The target is the CheW-like domain of the chemotaxis protein CheA from Salmonella typhimurium: ILDGMSVRVAGEVFILPLNAVMESLQPREEDLHPLAGGERVLEVRGEYLPLVELWKVFDVDGAKTEATQGIVVILQSAGRRYALLVDQLIGQHQVVVKNLESNYRKVPGISAATILGDGSVALIVDVSALQGLNRE

The starting binder is a nanobody, numbered sequentially rather than by an antibody scheme: DVQLVESGGGLVQAGGSLRLSCAASGFTLSKYSMYWGRQAPGKGREWVSFIFRNGNLLAYASSVKGRFTISRDNAKNTLYLQMNNLKPEDTALYYCAKAEPGYDGRSFSWGQGTQVTVSS

Predicted starting complex, target first:
Amino acid sequence: ILDGMSVRVAGEVFILPLNAVMESLQPREEDLHPLAGGERVLEVRGEYLPLVELWKVFDVDGAKTEATQGIVVILQSAGRRYALLVDQLIGQHQVVVKNLESNYRKVPGISAATILGDGSVALIVDVSALQGLNRE
Amino acid sequence: DVQLVESGGGLVQAGGSLRLSCAASGFTLSKYSMYWGRQAPGKGREWVSFIFRNGNLLAYASSVKGRFTISRDNAKNTLYLQMNNLKPEDTALYYCAKAEPGYDGRSFSWGQGTQVTVSS
């Protein structure tokens, strides 16, 4: 059983482990700073955090690709912080974790899945792994 | 227009096999997570299987795990459900579904369904 925050990216629902969630905020354009290679950082109270765009990591059609129109969740894992861009926060709740089958390999950035009350599947984010995937 | 058309249902003896197809049009199937669900007579709709949009992550209801296999053919824009070792309790109208953005963060587009009847 996991305490999690559910978030939405287009038609997909992801679960963030609640113990990794620091805060959420709506980013402003003035706080977004581009880096070489098309990556960006988000400035939060004088600190610069890597911006991980979940729609880009999983190639999700129909997501809000403009950062200022979405929500950023500040995550912490292993002493490092980063900003995760999603479309919307849905809510907090306890979920039952289930193992997933894979066709050929482990799915980077996803640790498990859960079945929501409406019968749909939500994917549980591997917070420690997710930061490195945005660089690709 | 998004359309999902299921086929491949029928009458089969217990222990038999069927392969269901879900032909998708109006969208690229591999860009979305897809589901199979079913509804038995007099019962509510039940989740059966799930495939993530990149095809690498699959999930199954405990009642069908080990017997059913979800797959897809991206060139044909078609989703499949291979059903082996069928049991009478698998009798149901089977639907495929596409997850879509919705008011509360989720909604589904459903097909009309294909009937599977498993005789004892």

The site spans target strands and loops, where hydrophobic Phe58, Val121 and Leu123 lie among polar residues such as Arg8, Glu12, Asp59, Gln88 and Ser120. All structures and binding effects described here are computed, not measured. Each design is built from the parent sequence, the best so far, and compared with it.

The first change is Arg53Ser in CDR2, where the arginine hydrogen-bonds to the backbone of target Asp59 and rests on Val60. The predicted outcome for binding is a large gain, and this design becomes the parent sequence. Ser53 bonds to target Glu12 through both backbone and side chain, suggesting that a small residue lets the loop settle against the carboxylate.

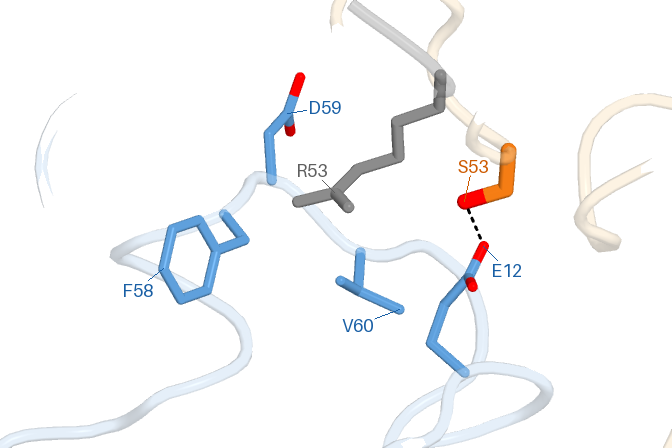
Arg53Ser near target Glu12, Asp59 and Val60, with the old side chain gray, the new one orange and target residues blue. Each close-up shows one of several predicted models, with close polar atoms joined by dashes; some don't hold up in repeat predictions, and the text doesn't count them.

Ser33Asn alters a CDR1 serine that also hydrogen-bonds to target Glu12. In this variant, the modelled hold is far weaker. No reliable pose emerges; the longer amide probably cannot fit where the hydroxyl does.

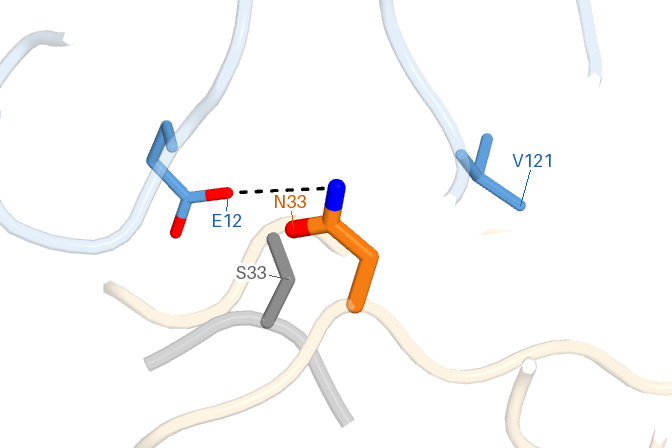
Ser33Asn beside target Glu12 and Val121.

Ser53Tyr and Pro101Asp together replace a partner of target Glu12 and a CDR3 proline lying against target Arg8. The binder is then expected to grip far more loosely. It finds no dependable pose, and either the added bulk or the new charge could be responsible.

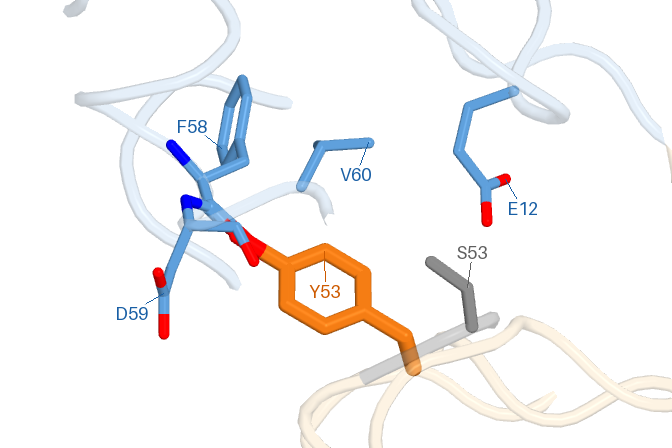
Ser53Tyr with target Glu12, Phe58 and Asp59.

Ser53His replaces the same serine, while Ala99Pro alters a CDR3 residue that grazes target Gly11. The computed result is a loss. The binder shifts, with Pro99 against Gly11 and His53 bonding to the backbone of target Phe58 instead of Glu12. Losing the Glu12 bonds may contribute, though neither change is isolated.

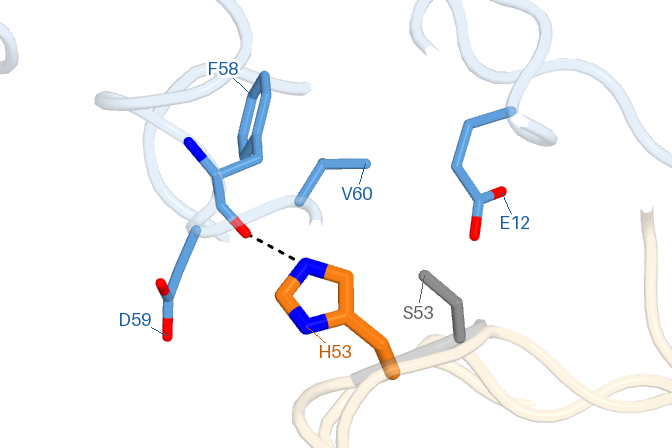
Ser53His among target Glu12, Phe58 and Asp59.

Asn56Gly alters a CDR2 residue whose backbone bonds to target Asn103, and Pro101Ala replaces the proline against target Arg8. The predicted hold is slightly stronger, and both changes are carried forward. Gly56 skims target Arg105 and Val107, Ala101 meets target Ala10, and binder Lys31 gains a salt bridge to target Asp59. Smaller, more flexible residues may let the loops adjust.

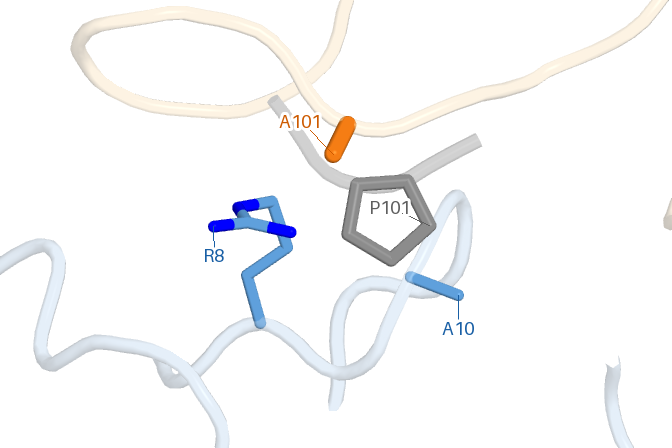
Pro101Ala near target Arg8 and Ala10, with the old binder laid onto the new pose.

Gly56Tyr puts a ring at that light contact with target Arg105 and Val107. The binder is expected to grip more loosely than the parent sequence. Tyr56 restores the backbone bond to target Asn103, but the pose moves and binder Lys31 loses its salt bridge, perhaps the price of accommodating the ring.

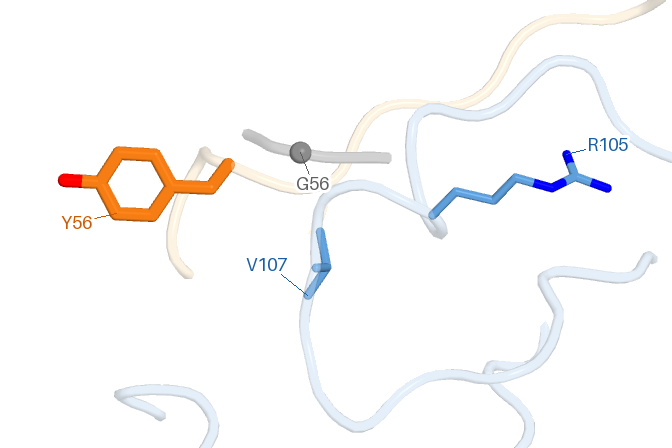
Gly56Tyr beside target Arg105 and Val107.

Arg106Met replaces a CDR3 arginine that lies against target Val13 and hydrogen-bonds to Ser120 and the Val121 backbone. The predicted outcome is a large loss, with no trustworthy pose. Methionine offers a long chain without hydrogen-bond donors, so the arginine's polar tip appears to matter.

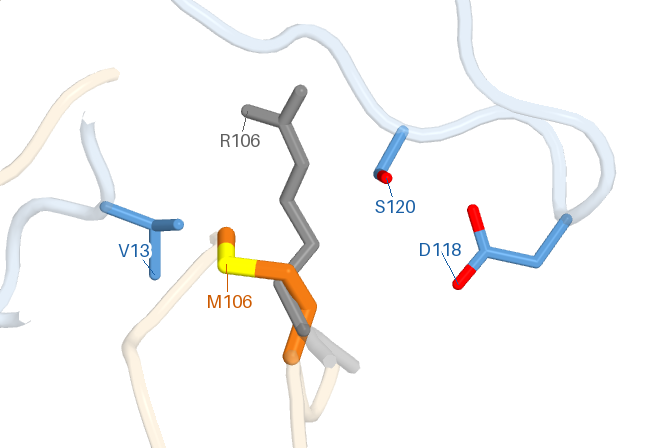
Arg106Met near target Val13, Asp118 and Ser120, with the old binder superposed on the new pose.

Gly56Tyr is next paired with Arg106Ile, altering the light contact near target Val107 and the bonds to target Ser120 and Val121. The computed hold is far weaker, and the pose is again uncertain. Tyr56 is already unfavorable alone, and isoleucine, like methionine, cannot supply the arginine's bonds.

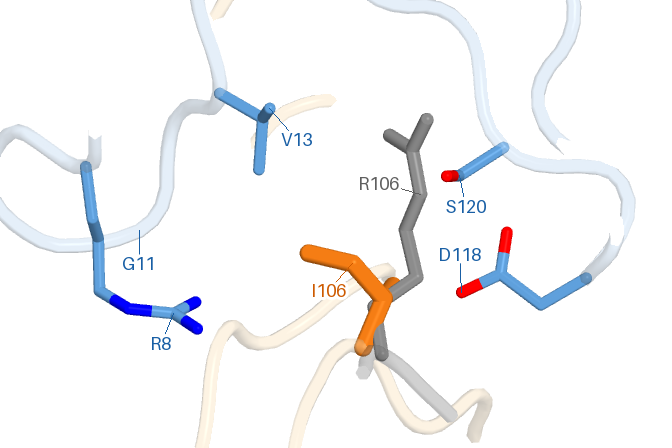
Arg106Ile near target Val13, Asp118 and Ser120, with the old binder laid onto the new pose.

Ala99Gly and Ala101Pro replace alanines resting on target Gly11 and Ala10. The modelled grip loosens. In a shifted pose, Gly99 has no lasting contact, Pro101 returns to target Arg8, and the salt bridge from binder Lys31 disappears. The lost methyl group or altered loop geometry could explain this.

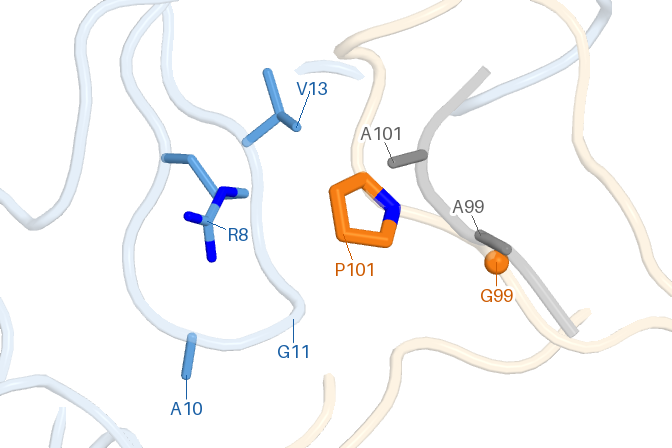
Ala99Gly and Ala101Pro near target Arg8, Ala10 and Gly11, with the old binder superposed on the new pose.

Leu58Ile in CDR2 and Asp104Tyr in CDR3 lie at the rim, where the leucine brushes target Ser102 through Tyr104 and the aspartate brushes target Gln88. The predicted outcome is a slight gain, and both enter the parent sequence. Ile58 only grazes target Glu101 and Asn103, and the new tyrosine only grazes Gln88, so the contacts do not explain the improvement.

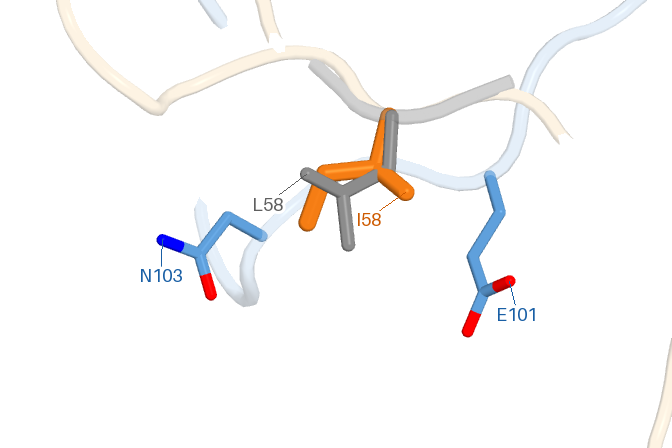
Leu58Ile beside target Glu101 and Asn103.

Gly105Glu adds a side chain where the CDR3 backbone hydrogen-bonds to target Arg8 and Gln88. This variant's computed hold is far weaker. Glu105 scarcely reaches Arg8 despite their opposite charges, both bonds vanish, and binder Tyr103 loses its backbone bond to Gln88. Glycine probably permits a bend or close approach that glutamate cannot.

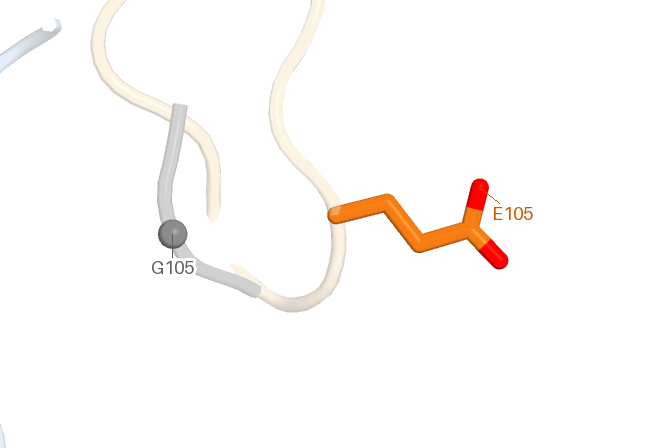
Gly105Glu, with the old binder laid onto the new pose and no target residue close enough to draw.

Ile58Thr puts a hydroxyl at the faint contact with target Glu101 and Asn103. The binder is expected to grip about as tightly as the parent sequence, which is retained. Thr58 hydrogen-bonds to target Ser102 and the Asn103 backbone, but such peripheral bonds may merely replace bonds to water.

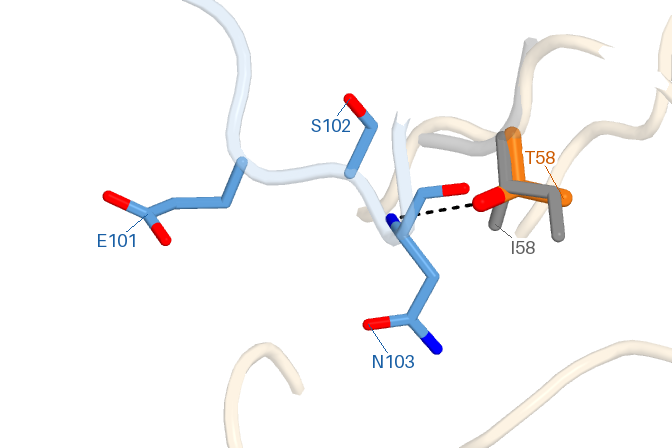
Ile58Thr with target Glu101, Ser102 and Asn103.

Leu57Ile reshapes a CDR2 side chain that leans on target Leu123. The predicted outcome is a wash, so leucine stays. Ile57 keeps that contact and adds target Tyr104, Val107 and Ile110, suggesting that this hydrophobic patch accepts either isomer.

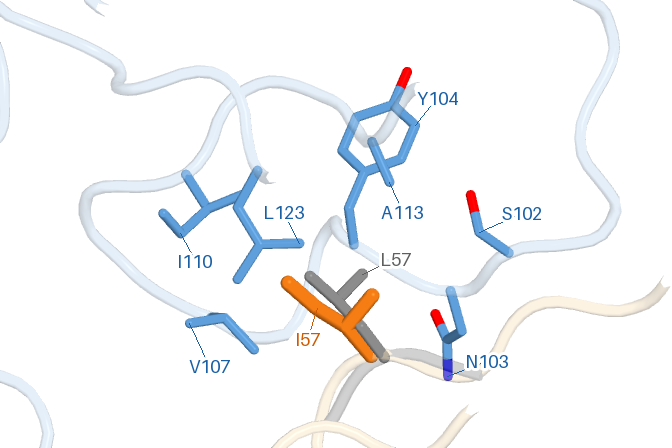
Leu57Ile among target Tyr104, Val107, Ile110 and Leu123.

Glu100Asp shortens a CDR3 residue that lightly touches target Ala10 and Gly11. The modelled hold is far weaker. Asp100 makes the same faint contacts, but binder Arg106 loses its bond to target Ser120 and binder Leu57 leaves target Leu123. The effect seems indirect, perhaps acting through the shape of CDR3.

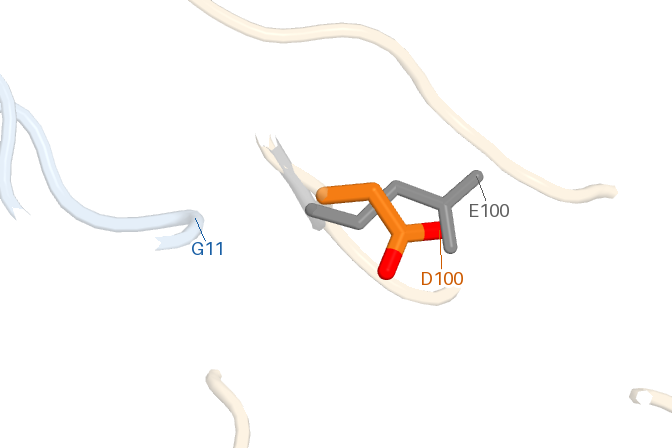
Glu100Asp beside target Gly11.

Ser53Arg and Ala99Pro replace a serine now only skimming target Glu12, Phe58 and Val60, and the alanine on target Gly11. The binder is predicted to grip more loosely. Arg53 forms a salt bridge with Glu12 and Pro99 still meets Gly11, yet binder Phe52 loses contact with target Glu12 and Phe58. Crowding at position 53 would fit the earlier designs, although the proline may share the blame.

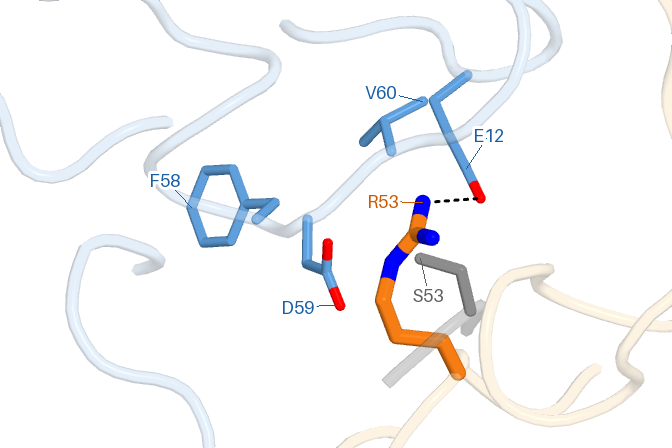
Ser53Arg among target Glu12, Phe58 and Val60.

Leu57Ile returns with Tyr103Gly, altering the contact with target Leu123 and a CDR3 residue whose backbone bonds to target Gln88. The computed outcome is a large loss. The pose shifts, with Ile57 against target Val107 and Leu123, and Gly103 no longer bonded to Gln88. Since Leu57Ile alone is neutral, the glycine is the likely cause, possibly by slackening the loop.

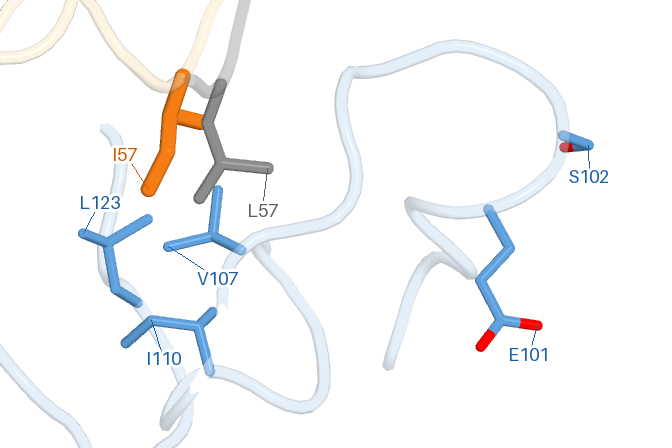
Leu57Ile near target Val107, Ile110 and Leu123.

Ser33Tyr enlarges the serine that bonds to target Glu12 through backbone and hydroxyl. The predicted hold is far weaker, and no convincing pose is found. As with asparagine, there is probably too little room.

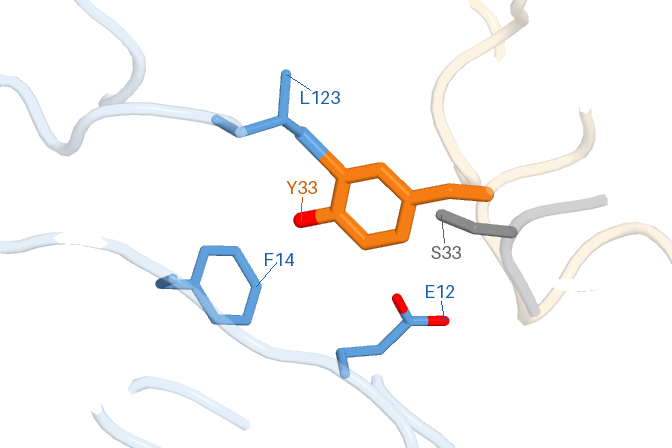
Ser33Tyr with target Glu12, Phe14 and Leu123.

The best design carries Arg53Ser, Asn56Gly, Leu58Ile, Pro101Ala and Asp104Tyr. It is predicted to bind far better than the starting nanobody, with moderate confidence in its interface: DVQLVESGGGLVQAGGSLRLSCAASGFTLSKYSMYWGRQAPGKGREWVSFIFSNGGLIAYASSVKGRFTISRDNAKNTLYLQMNNLKPEDTALYYCAKAEAGYYGRSFSWGQGTQVTVSS

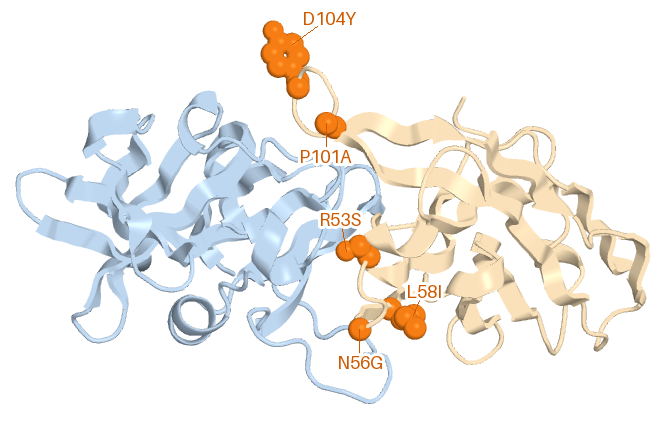
The final complex, with the target pale blue, the binder pale orange and the changed side chains as orange spheres.

The predictions favor a binder that meets target Glu12 with small hydroxyl side chains, serine at both 33 and 53. In CDR3 they favor Arg106 for its bonds to target Ser120 and Val121, Tyr103 and Gly105 for a backbone that reaches target Gln88, and the full length of Glu100. Less firmly, they prefer alanines at binder positions 99 and 101 and glycine at 56.

Binder Phe52 and an aliphatic residue at 57 cover the hydrophobic patch around target Leu123, while position 58 tolerates polar or nonpolar side chains. Binder Lys31, Tyr32, Tyr35, Trp47 and Phe50 complete the modelled interface, though, like Phe52, they are never varied. The predictions argue against bulk at 33, 53 or 56, a nonpolar residue at 106, and disturbing the CDR3 backbone. An added hydrogen bond or salt bridge does not by itself promise tighter predicted binding.